# Designing a nanobody against a DUF86 domain-containing protein

Our target was a DUF86 domain-containing protein from Bacillota: MDIRNRDINIIKRIIEYCNEINETVKYFGDDLDKFKLNNIYRNAVSMCILQIGELTGSLSEEFMDVHNNIPWRNIKGMRNIMAHKYGNIDKMVVWEAVKYDIPSLKNNCVKIIDGASEIEDK

The starting nanobody, numbered sequentially rather than by an antibody scheme: EVQLVESGGGLVQAGESLRLSCAASGSLSRNNIYGWYRQPPGKQREGVAAILRRGRIFYAESVKGRFAISKANAKNTVYLQMNSLRPEDTAVYYCKVLDDGRLYWGQGTQVTVSS

The predicted pose of the binder on its target:
Amino acid sequence: MDIRNRDINIIKRIIEYCNEINETVKYFGDDLDKFKLNNIYRNAVSMCILQIGELTGSLSEEFMDVHNNIPWRNIKGMRNIMAHKYGNIDKMVVWEAVKYDIPSLKNNCVKIIDGASEIEDK
Amino acid sequence: EVQLVESGGGLVQAGESLRLSCAASGSLSRNNIYGWYRQPPGKQREGVAAILRRGRIFYAESVKGRFAISKANAKNTVYLQMNSLRPEDTAVYYCKVLDDGRLYWGQGTQVTVSS
Repeated sequence: MDIRNRDINIIKRIIEYCNEINETVKYFGDDLDKFKLNNIYRNAVSMCILQIGELTGSLSEEFMDVHNNIPWRNIKGMRNIMAHKYGNIDKMVVWEAVKYDIPSLKNNCVKIIDGASEIEDK
Repeated sequence: EVQLVESGGGLVQAGESLRLSCAASGSLSRNNIYGWYRQPPGKQREGVAAILRRGRIFYAESVKGRFAISKANAKNTVYLQMNSLRPEDTAVYYCKVLDDGRLYWGQGTQVTVSS
């Protein structure tokens, strides 16, 4: 697989996980108290965040340099939210990522895909 | 419009098994998430298990390894297999579905586990 095609496929998978977070929030509730009280909700969101961080770590350095308006290091670091082996996840950190970081990441990833499609269609 | 009907509840002894069913009527869209909640006597409703749209499955810690959620697409039905039941599993169990941006709840089915 071409390295550029691999990076684009990674971006598509990141978008899919962002969408899954959005659906999870709609199912369980866009409410911090519901998030605090429901470990299924937290685990579902946290798994998506972990996958987004892992996928980001697989992007080529060239791709990240071209798209350096995206804070790739911070996004990759979101997987550190899952460092609490005993299930004592910092609920506030995860919730802030859901509310602010995930929508921004999705928007930027969609722009990358839209730009790539325009180039391929010429 | 979706209607949800739970069945399979009842009275069982500790250590026994039950299988709950949630049959969905009507046409389901592409945005469906299935799950089970329960409300123990005198307590708040709590999540038990869920299947996300892409088939990812999550469980409450208290039921991991004992309960299994599954889906039969041809029957438009979600199941909860509950093994090794304990008295603390006594609750009204509710099916909950997100379909095409709308949330639907079943009426609930009583599960009672005697010691």

Every structure here was predicted, and every outcome came from comparing those predictions, not from a measurement.

## Step 1: L98T+L103D

Let's begin in the binder's CDR3, with L98T+L103D. Both leucines rested against the target's Y27, and L98 also reached its K26.

The pair ranked lower than the starting design, which remained our baseline. The variant could not be placed reliably on the target. Polar side chains probably made poor partners for the tyrosine ring, though we can't divide the blame between them.

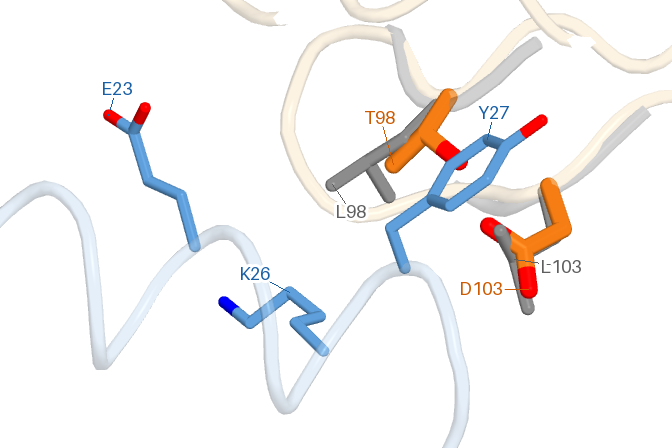
L98T+L103D overlaid on the baseline's pose near E23, K26 and Y27, with old side chains in gray, new ones in orange and target residues in blue. Only one of the repeated predictions is pictured each time, with dashes for its possible hydrogen bonds; the discussion ignores those that don't recur across predictions.

## Step 2: N32A

N32A trimmed a CDR1 asparagine that had no consistent contact with the target.

It ranked far lower, with no dependable binding pose, and was dropped. The contacts don't explain this. Asparagine often steadies a loop through hydrogen bonds, so perhaps N32 was shaping CDR1.

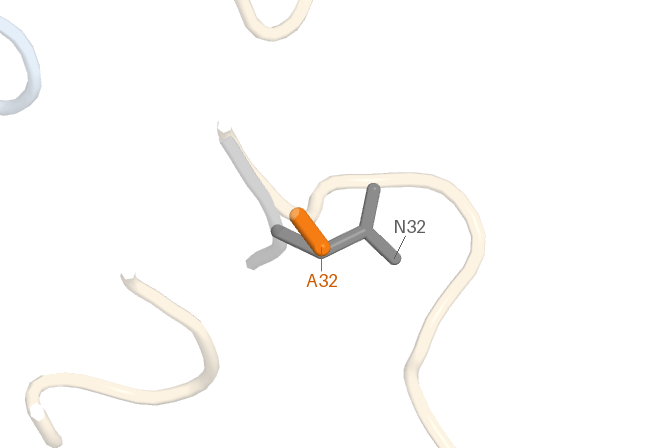
N32A overlaid on the baseline's pose, with no target residue close enough to show.

## Step 3: Y59H

Over in CDR2, Y59H put a smaller, more polar ring in place of a tyrosine that only grazed the target's N39 and I40.

The ranking fell a long way, so we kept tyrosine. The predicted placement became uncertain, which such faint contacts hardly account for.

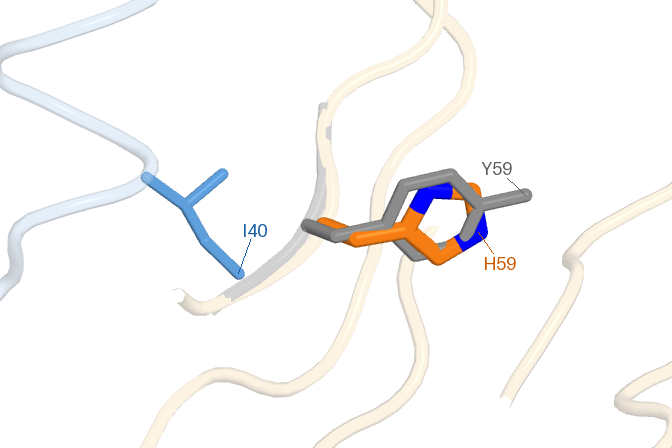
Y59H overlaid on the baseline's pose beside the target's I40.

## Step 4: Y59L

What about an aliphatic side chain at that same edge, by the target's N39 and I40? That was Y59L.

Leucine also ranked far lower and was discarded. No convincing complex emerged, so a hydrophobic side chain was evidently not enough on its own.

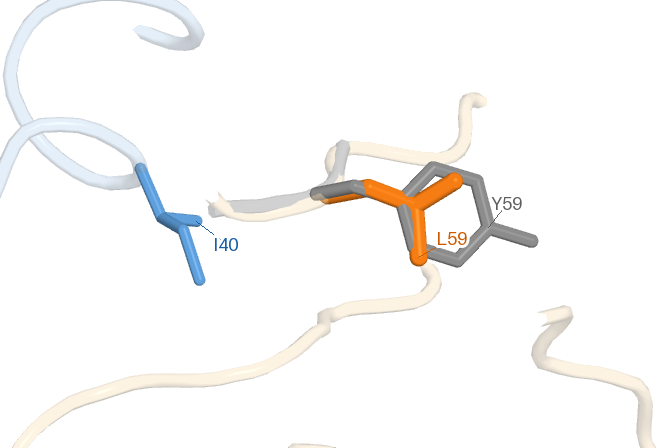
Y59L overlaid on the baseline's pose near the target's I40.

## Step 5: F58E

Next door, F58E changed a CDR2 ring that lay across the target's I40, N43 and A44.

The baseline stayed, because glutamate ranked much lower. Its pose was unresolved, but the chemistry suggests a reason: burying a carboxylate against a largely nonpolar helix surface means stripping away its water for little in return.

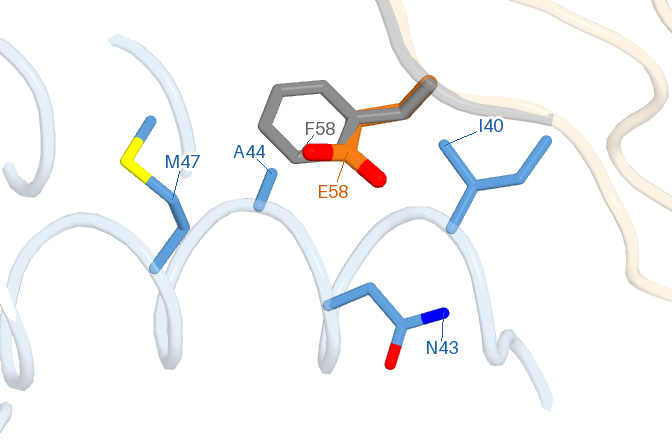
F58E overlaid on the baseline's pose, facing the target's I40, N43, A44 and M47.

## Step 6: K96I+L103P

K96I+L103P altered two CDR3 neighbors of the target's Y27. K96 leaned on that tyrosine, hydrogen-bonded to it through its own backbone, and also bonded to the tyrosine's backbone. L103 added nonpolar contact.

This combination ranked far lower and went no further. We got no trustworthy pose. Isoleucine lacks lysine's amino group and proline restricts the backbone, so either could have disturbed the arrangement around Y27.

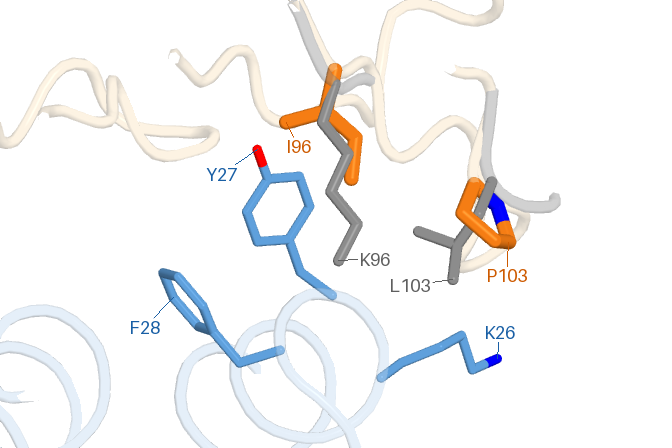
K96I+L103P overlaid on the baseline's pose by the target's K26, Y27 and F28.

## Step 7: I33P

In CDR1, I33P replaced an isoleucine nestled against the target's E23 and Y27.

Proline ranked well below the baseline and was rejected. With the docking uncertain, we can only infer that its short ring covered less of the helix or bent the loop out of shape.

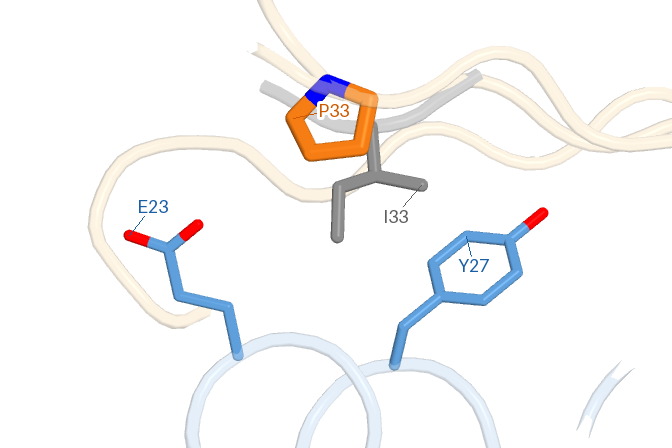
I33P overlaid on the baseline's pose next to the target's E23 and Y27.

## Step 8: Y59S

Y59S took us back to the CDR2 tyrosine skimming the target's N39 and I40, this time leaving just a small hydroxyl side chain.

It ranked far lower, and the baseline held. Again the binder found no settled position, and again those marginal contacts offered no explanation.

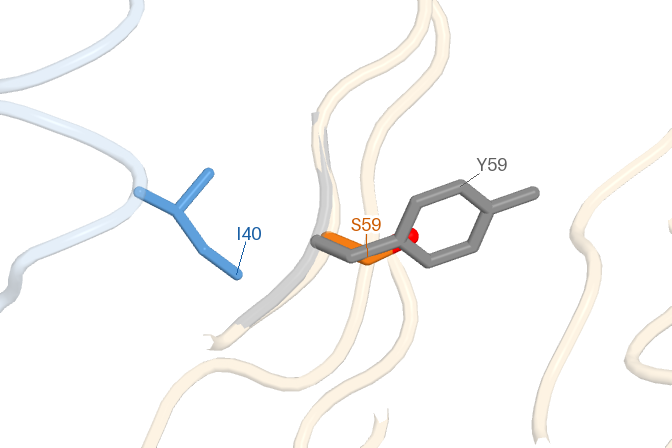
Y59S overlaid on the baseline's pose alongside the target's I40.

## Step 9: I33V+Y59L+G101R

I33V+Y59L+G101R involved all three loops. I33 sat against the target's E23 and Y27, Y59 brushed its N39 and I40, and G101 in CDR3 just reached its K26.

Together they ranked much lower, and none was kept. The pose was unreliable. Arginine might have been repelled by K26, but Y59L had already caused a large drop alone, so we learned little about the other two.

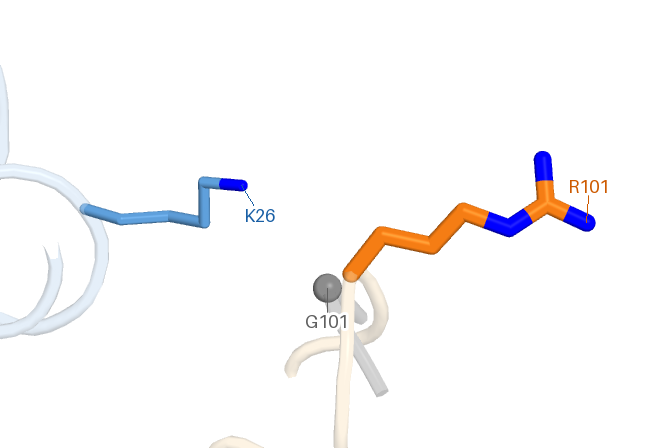
G101R overlaid on the baseline's pose near the target's K26.

## Step 10: G101E

G101E put a negative charge on that same CDR3 glycine, at the fringe of the target's K26.

This one ranked higher and became the baseline. The binder's E101 formed a salt bridge with K26. Because it was a single mutation, the gain belongs to it, most likely because glutamate supplied both the reach and the complementary charge that glycine lacked.

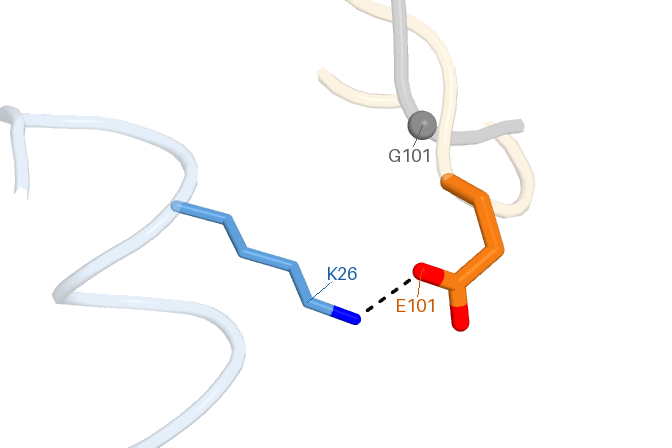
G101E beside the target's K26.

## Step 11: R53N+R56E+F58I

R53N+R56E+F58I reworked CDR2. In the new baseline, R53 lay against the target's E23 and formed a salt bridge with it. R56 had a salt bridge to the target's E20, a hydrogen bond to its Y17 and contact with its M47, while F58 covered its I40, N43 and A44.

The trio ranked lower, so we stayed with the G101E design. Both of those salt bridges disappeared, as did the Y17 bond. E56 kept only M47, and I58 retained the phenylalanine's partners.

Elsewhere, the binder's L52 met the target's E20, the backbones of N53 and R54 bonded to it, and E101 came near the like-charged E23. Trading two positive charges for a neutral and a negative one probably suited this acidic helix poorly.

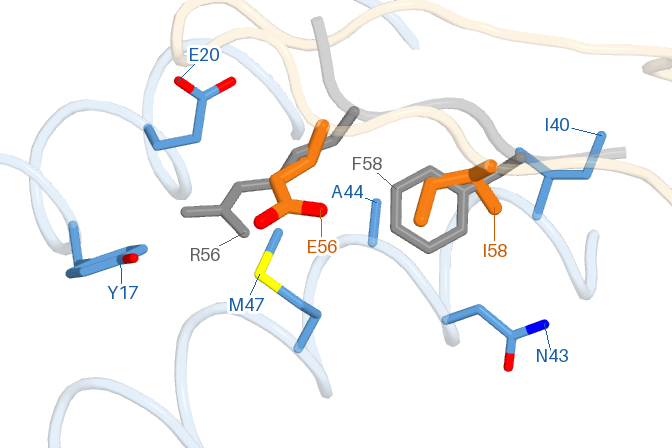
F58I and R56E among the target's Y17, E20, I40, N43, A44 and M47.

## Step 12: L98Y

L98Y enlarged a CDR3 leucine that, in this baseline, touched the target's E23 and Y27.

It ranked far lower and was set aside. Yet Y98 kept both partners, added the target's K26 and hydrogen-bonded to E23. Meanwhile, the binder's L52 lost the target's A44. The bulkier ring may have nudged the whole binder, so that a local gain cost it the fit elsewhere.

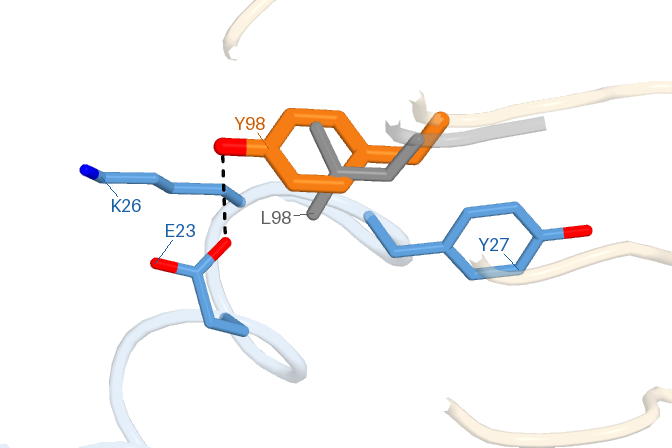
L98Y against the target's E23, K26 and Y27.

## Step 13: F58N+Y59S+L98F

Then came F58N+Y59S+L98F. In CDR2, F58 rested on the target's I40, N43 and A44, and Y59 skirted its N39 and I40. In CDR3, L98 met its E23 and Y27.

The result ranked far below the baseline, which stood. No credible pose was found. Each mutation echoed an earlier setback: a polar residue at 58, serine at 59 and a ring at 98. Any of them could have been responsible.

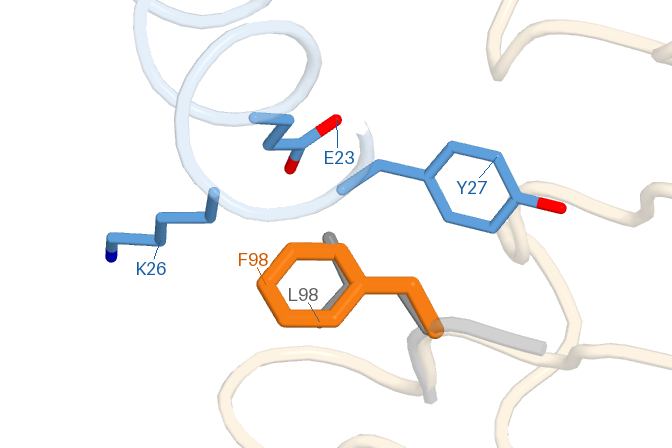
L98F overlaid on the baseline's pose by the target's E23, K26 and Y27.

## Step 14: I33M+R56K

I33M+R56K made two conservative swaps. I33 in CDR1 contacted the target's E23 and Y27, and R56 in CDR2 engaged its Y17, E20 and M47.

The design ranked lower and was not carried forward. M33 kept the same partners, and the binder's L52 picked up the target's F28. K56, however, held only M47, losing the Y17 hydrogen bond and the E20 salt bridge. Those losses are the likelier cause, suggesting that charge alone was insufficient at 56, though methionine may have contributed.

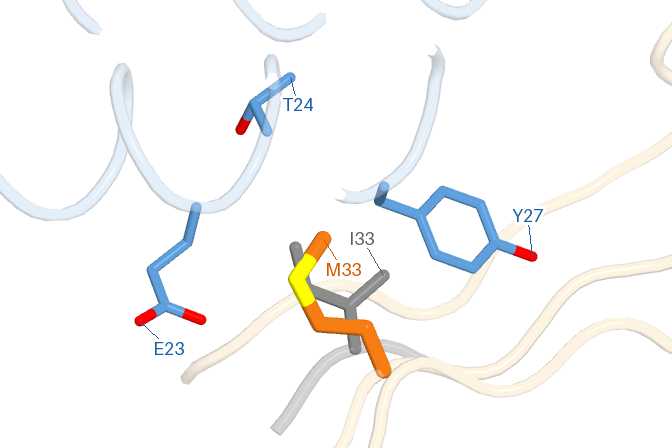
I33M near the target's E23, T24 and Y27.

## Step 15: R54L+R56W+Y59V

R54L+R56W+Y59V changed three CDR2 residues. R54 had a salt bridge with the target's E16. R56 bonded to its Y17 and E20 and touched its M47, and Y59 lay at the margin of its N39 and I40.

The set ranked higher, giving us a new baseline. L54 settled against the target's Y17 and E20, with a backbone hydrogen bond to E20. W56 preserved a hydrogen bond to Y17 and pressed against the target's M47 and Q51, while V59 only brushed I40.

The binder's R53 switched its salt bridge from the target's E23 to E20 and added a backbone bond there, and L52 joined it against E20. Closer nonpolar packing and backbone bonds plausibly outweighed the lost charge pairs, though no single mutation can claim the credit. The contacts don't tell us why valine was tolerated at 59.

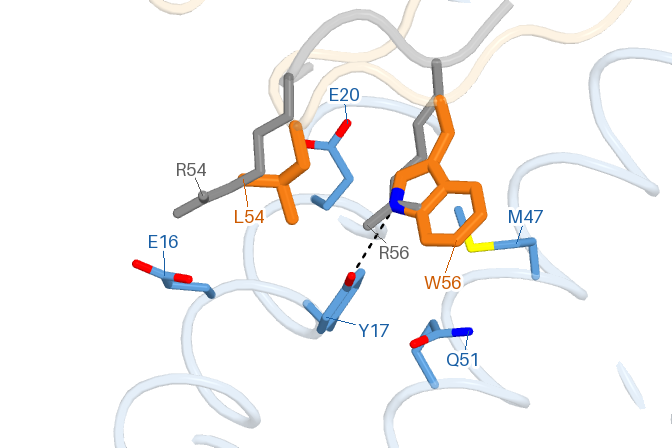
R56W and R54L with the target's E16, Y17, E20, M47 and Q51.

## Step 16: Y34F+W56H

Y34F+W56H removed a hydroxyl in CDR1 and shrank a ring in CDR2. Y34 had only glancing contact with the target's Y27, whereas W56 hydrogen-bonded to its Y17 and lay against its M47 and Q51.

Up went the ranking, and both mutations entered the baseline. F34 remained peripheral. H56 rested against Y17 and M47, giving up the hydrogen bond and Q51. The smaller ring may have fitted more comfortably, but the contacts don't clearly explain the gain, and F34 could have helped from within the binder.

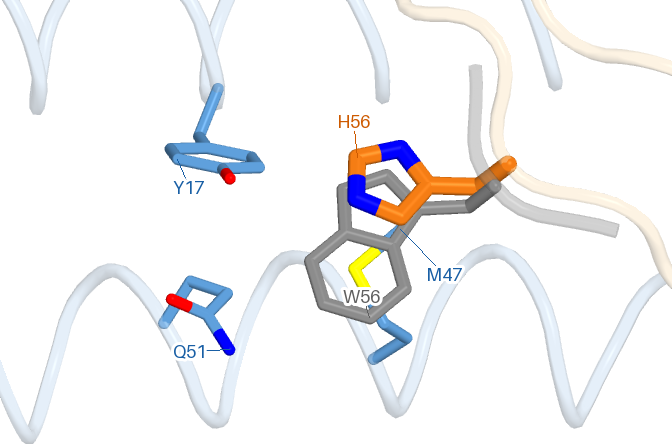
W56H near the target's Y17, M47 and Q51.

## Step 17: I33L+L52R+L98P

I33L+L52R+L98P changed one hydrophobic contact in each loop. I33 touched the target's E23 and Y27, L52 its E20 and A44, and L98 its E23, K26 and Y27.

This variant ranked far lower, leaving the baseline intact. Its placement was too uncertain to read. Arginine may have been too long and charged for the space by A44, or proline may have distorted CDR3.

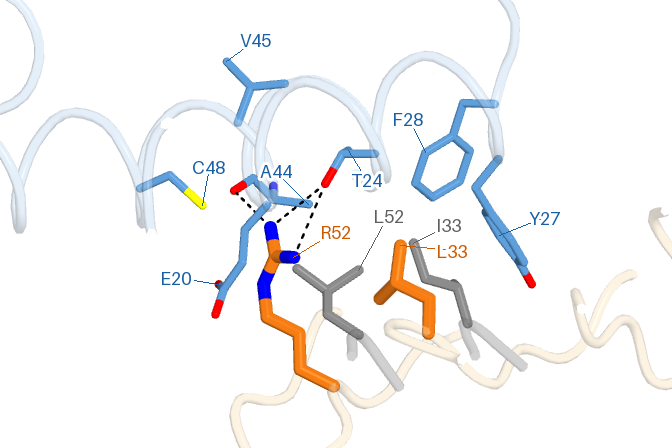
L52R and I33L with the target's E20, T24, Y27, F28, A44, V45 and C48.

## Step 18: G35L+L52N+L98I

In G35L+L52N+L98I, the CDR1 glycine being replaced had a backbone hydrogen bond to the target's Y27. L52 in CDR2 sat against its E20 and A44, and L98 in CDR3 against its E23, K26 and Y27.

The design ranked much lower and was not adopted. The binder moved to a different site: I98 met the target's N80 and I81, L35 grazed its I89, D90 and V93, and N52 just reached its E96. A side chain at 35 may have crowded out Y27, although the other mutations could also have dislodged the binder.

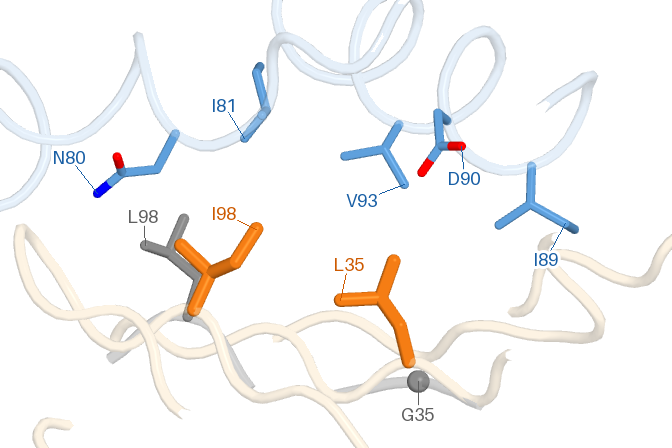
L98I and G35L near the target's N80, I81, I89, D90 and V93, with the old binder overlaid on the new pose.

## What this target wants from a binder

The best design came from step 16 and carried Y34F+R54L+R56H+Y59V+G101E relative to the start. It ranked far higher than the starting nanobody, with a confidently predicted interface.

Here is its sequence: EVQLVESGGGLVQAGESLRLSCAASGSLSRNNIFGWYRQPPGKQREGVAAILRLGHIFVAESVKGRFAISKANAKNTVYLQMNSLRPEDTAVYYCKVLDDERLYWGQGTQVTVSS

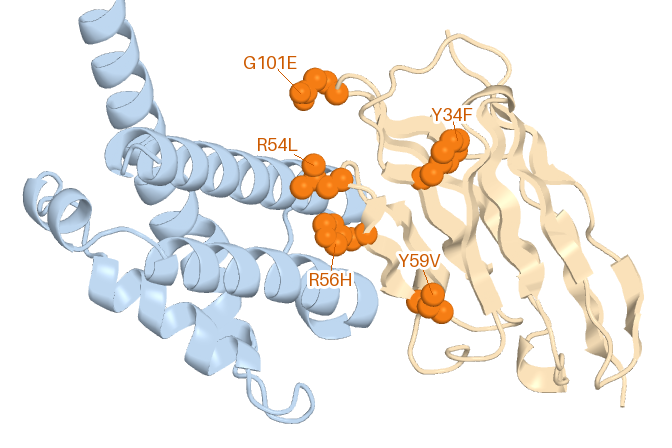
The final complex, with the target in pale blue, the binder in pale orange and side chains that differ from the start as orange spheres.

So what should you take away? First, the predictions favored enclosing the target's Y27. The binder's I33, framework Y37, L98 and L103 supplied hydrophobic surface, while K96 and the backbone of G35 supplied hydrogen bonds.

Second, they favored nonpolar and ring-shaped side chains in CDR2: L52 against the target's E20 and A44, L54 against its Y17 and E20, H56 against its Y17 and M47, and F58 across its N43, A44 and M47. The binder's framework A60 covered the target's I40.

Third, they favored well-placed charges, with the binder's R53 paired to the target's E20, and its E101 to the target's K26, even with the like-charged E23 nearby.

The predictions argued against proline at binder position 33, glutamate at 58 and tyrosine at 98. Less certainly, since these came in combinations, they disfavored bulk at 35, polar residues at 52 and changes to K96 or L103. And they urged care at the edges, where single mutations of N32 and Y59 ranked far lower although those residues made little or no contact with the target.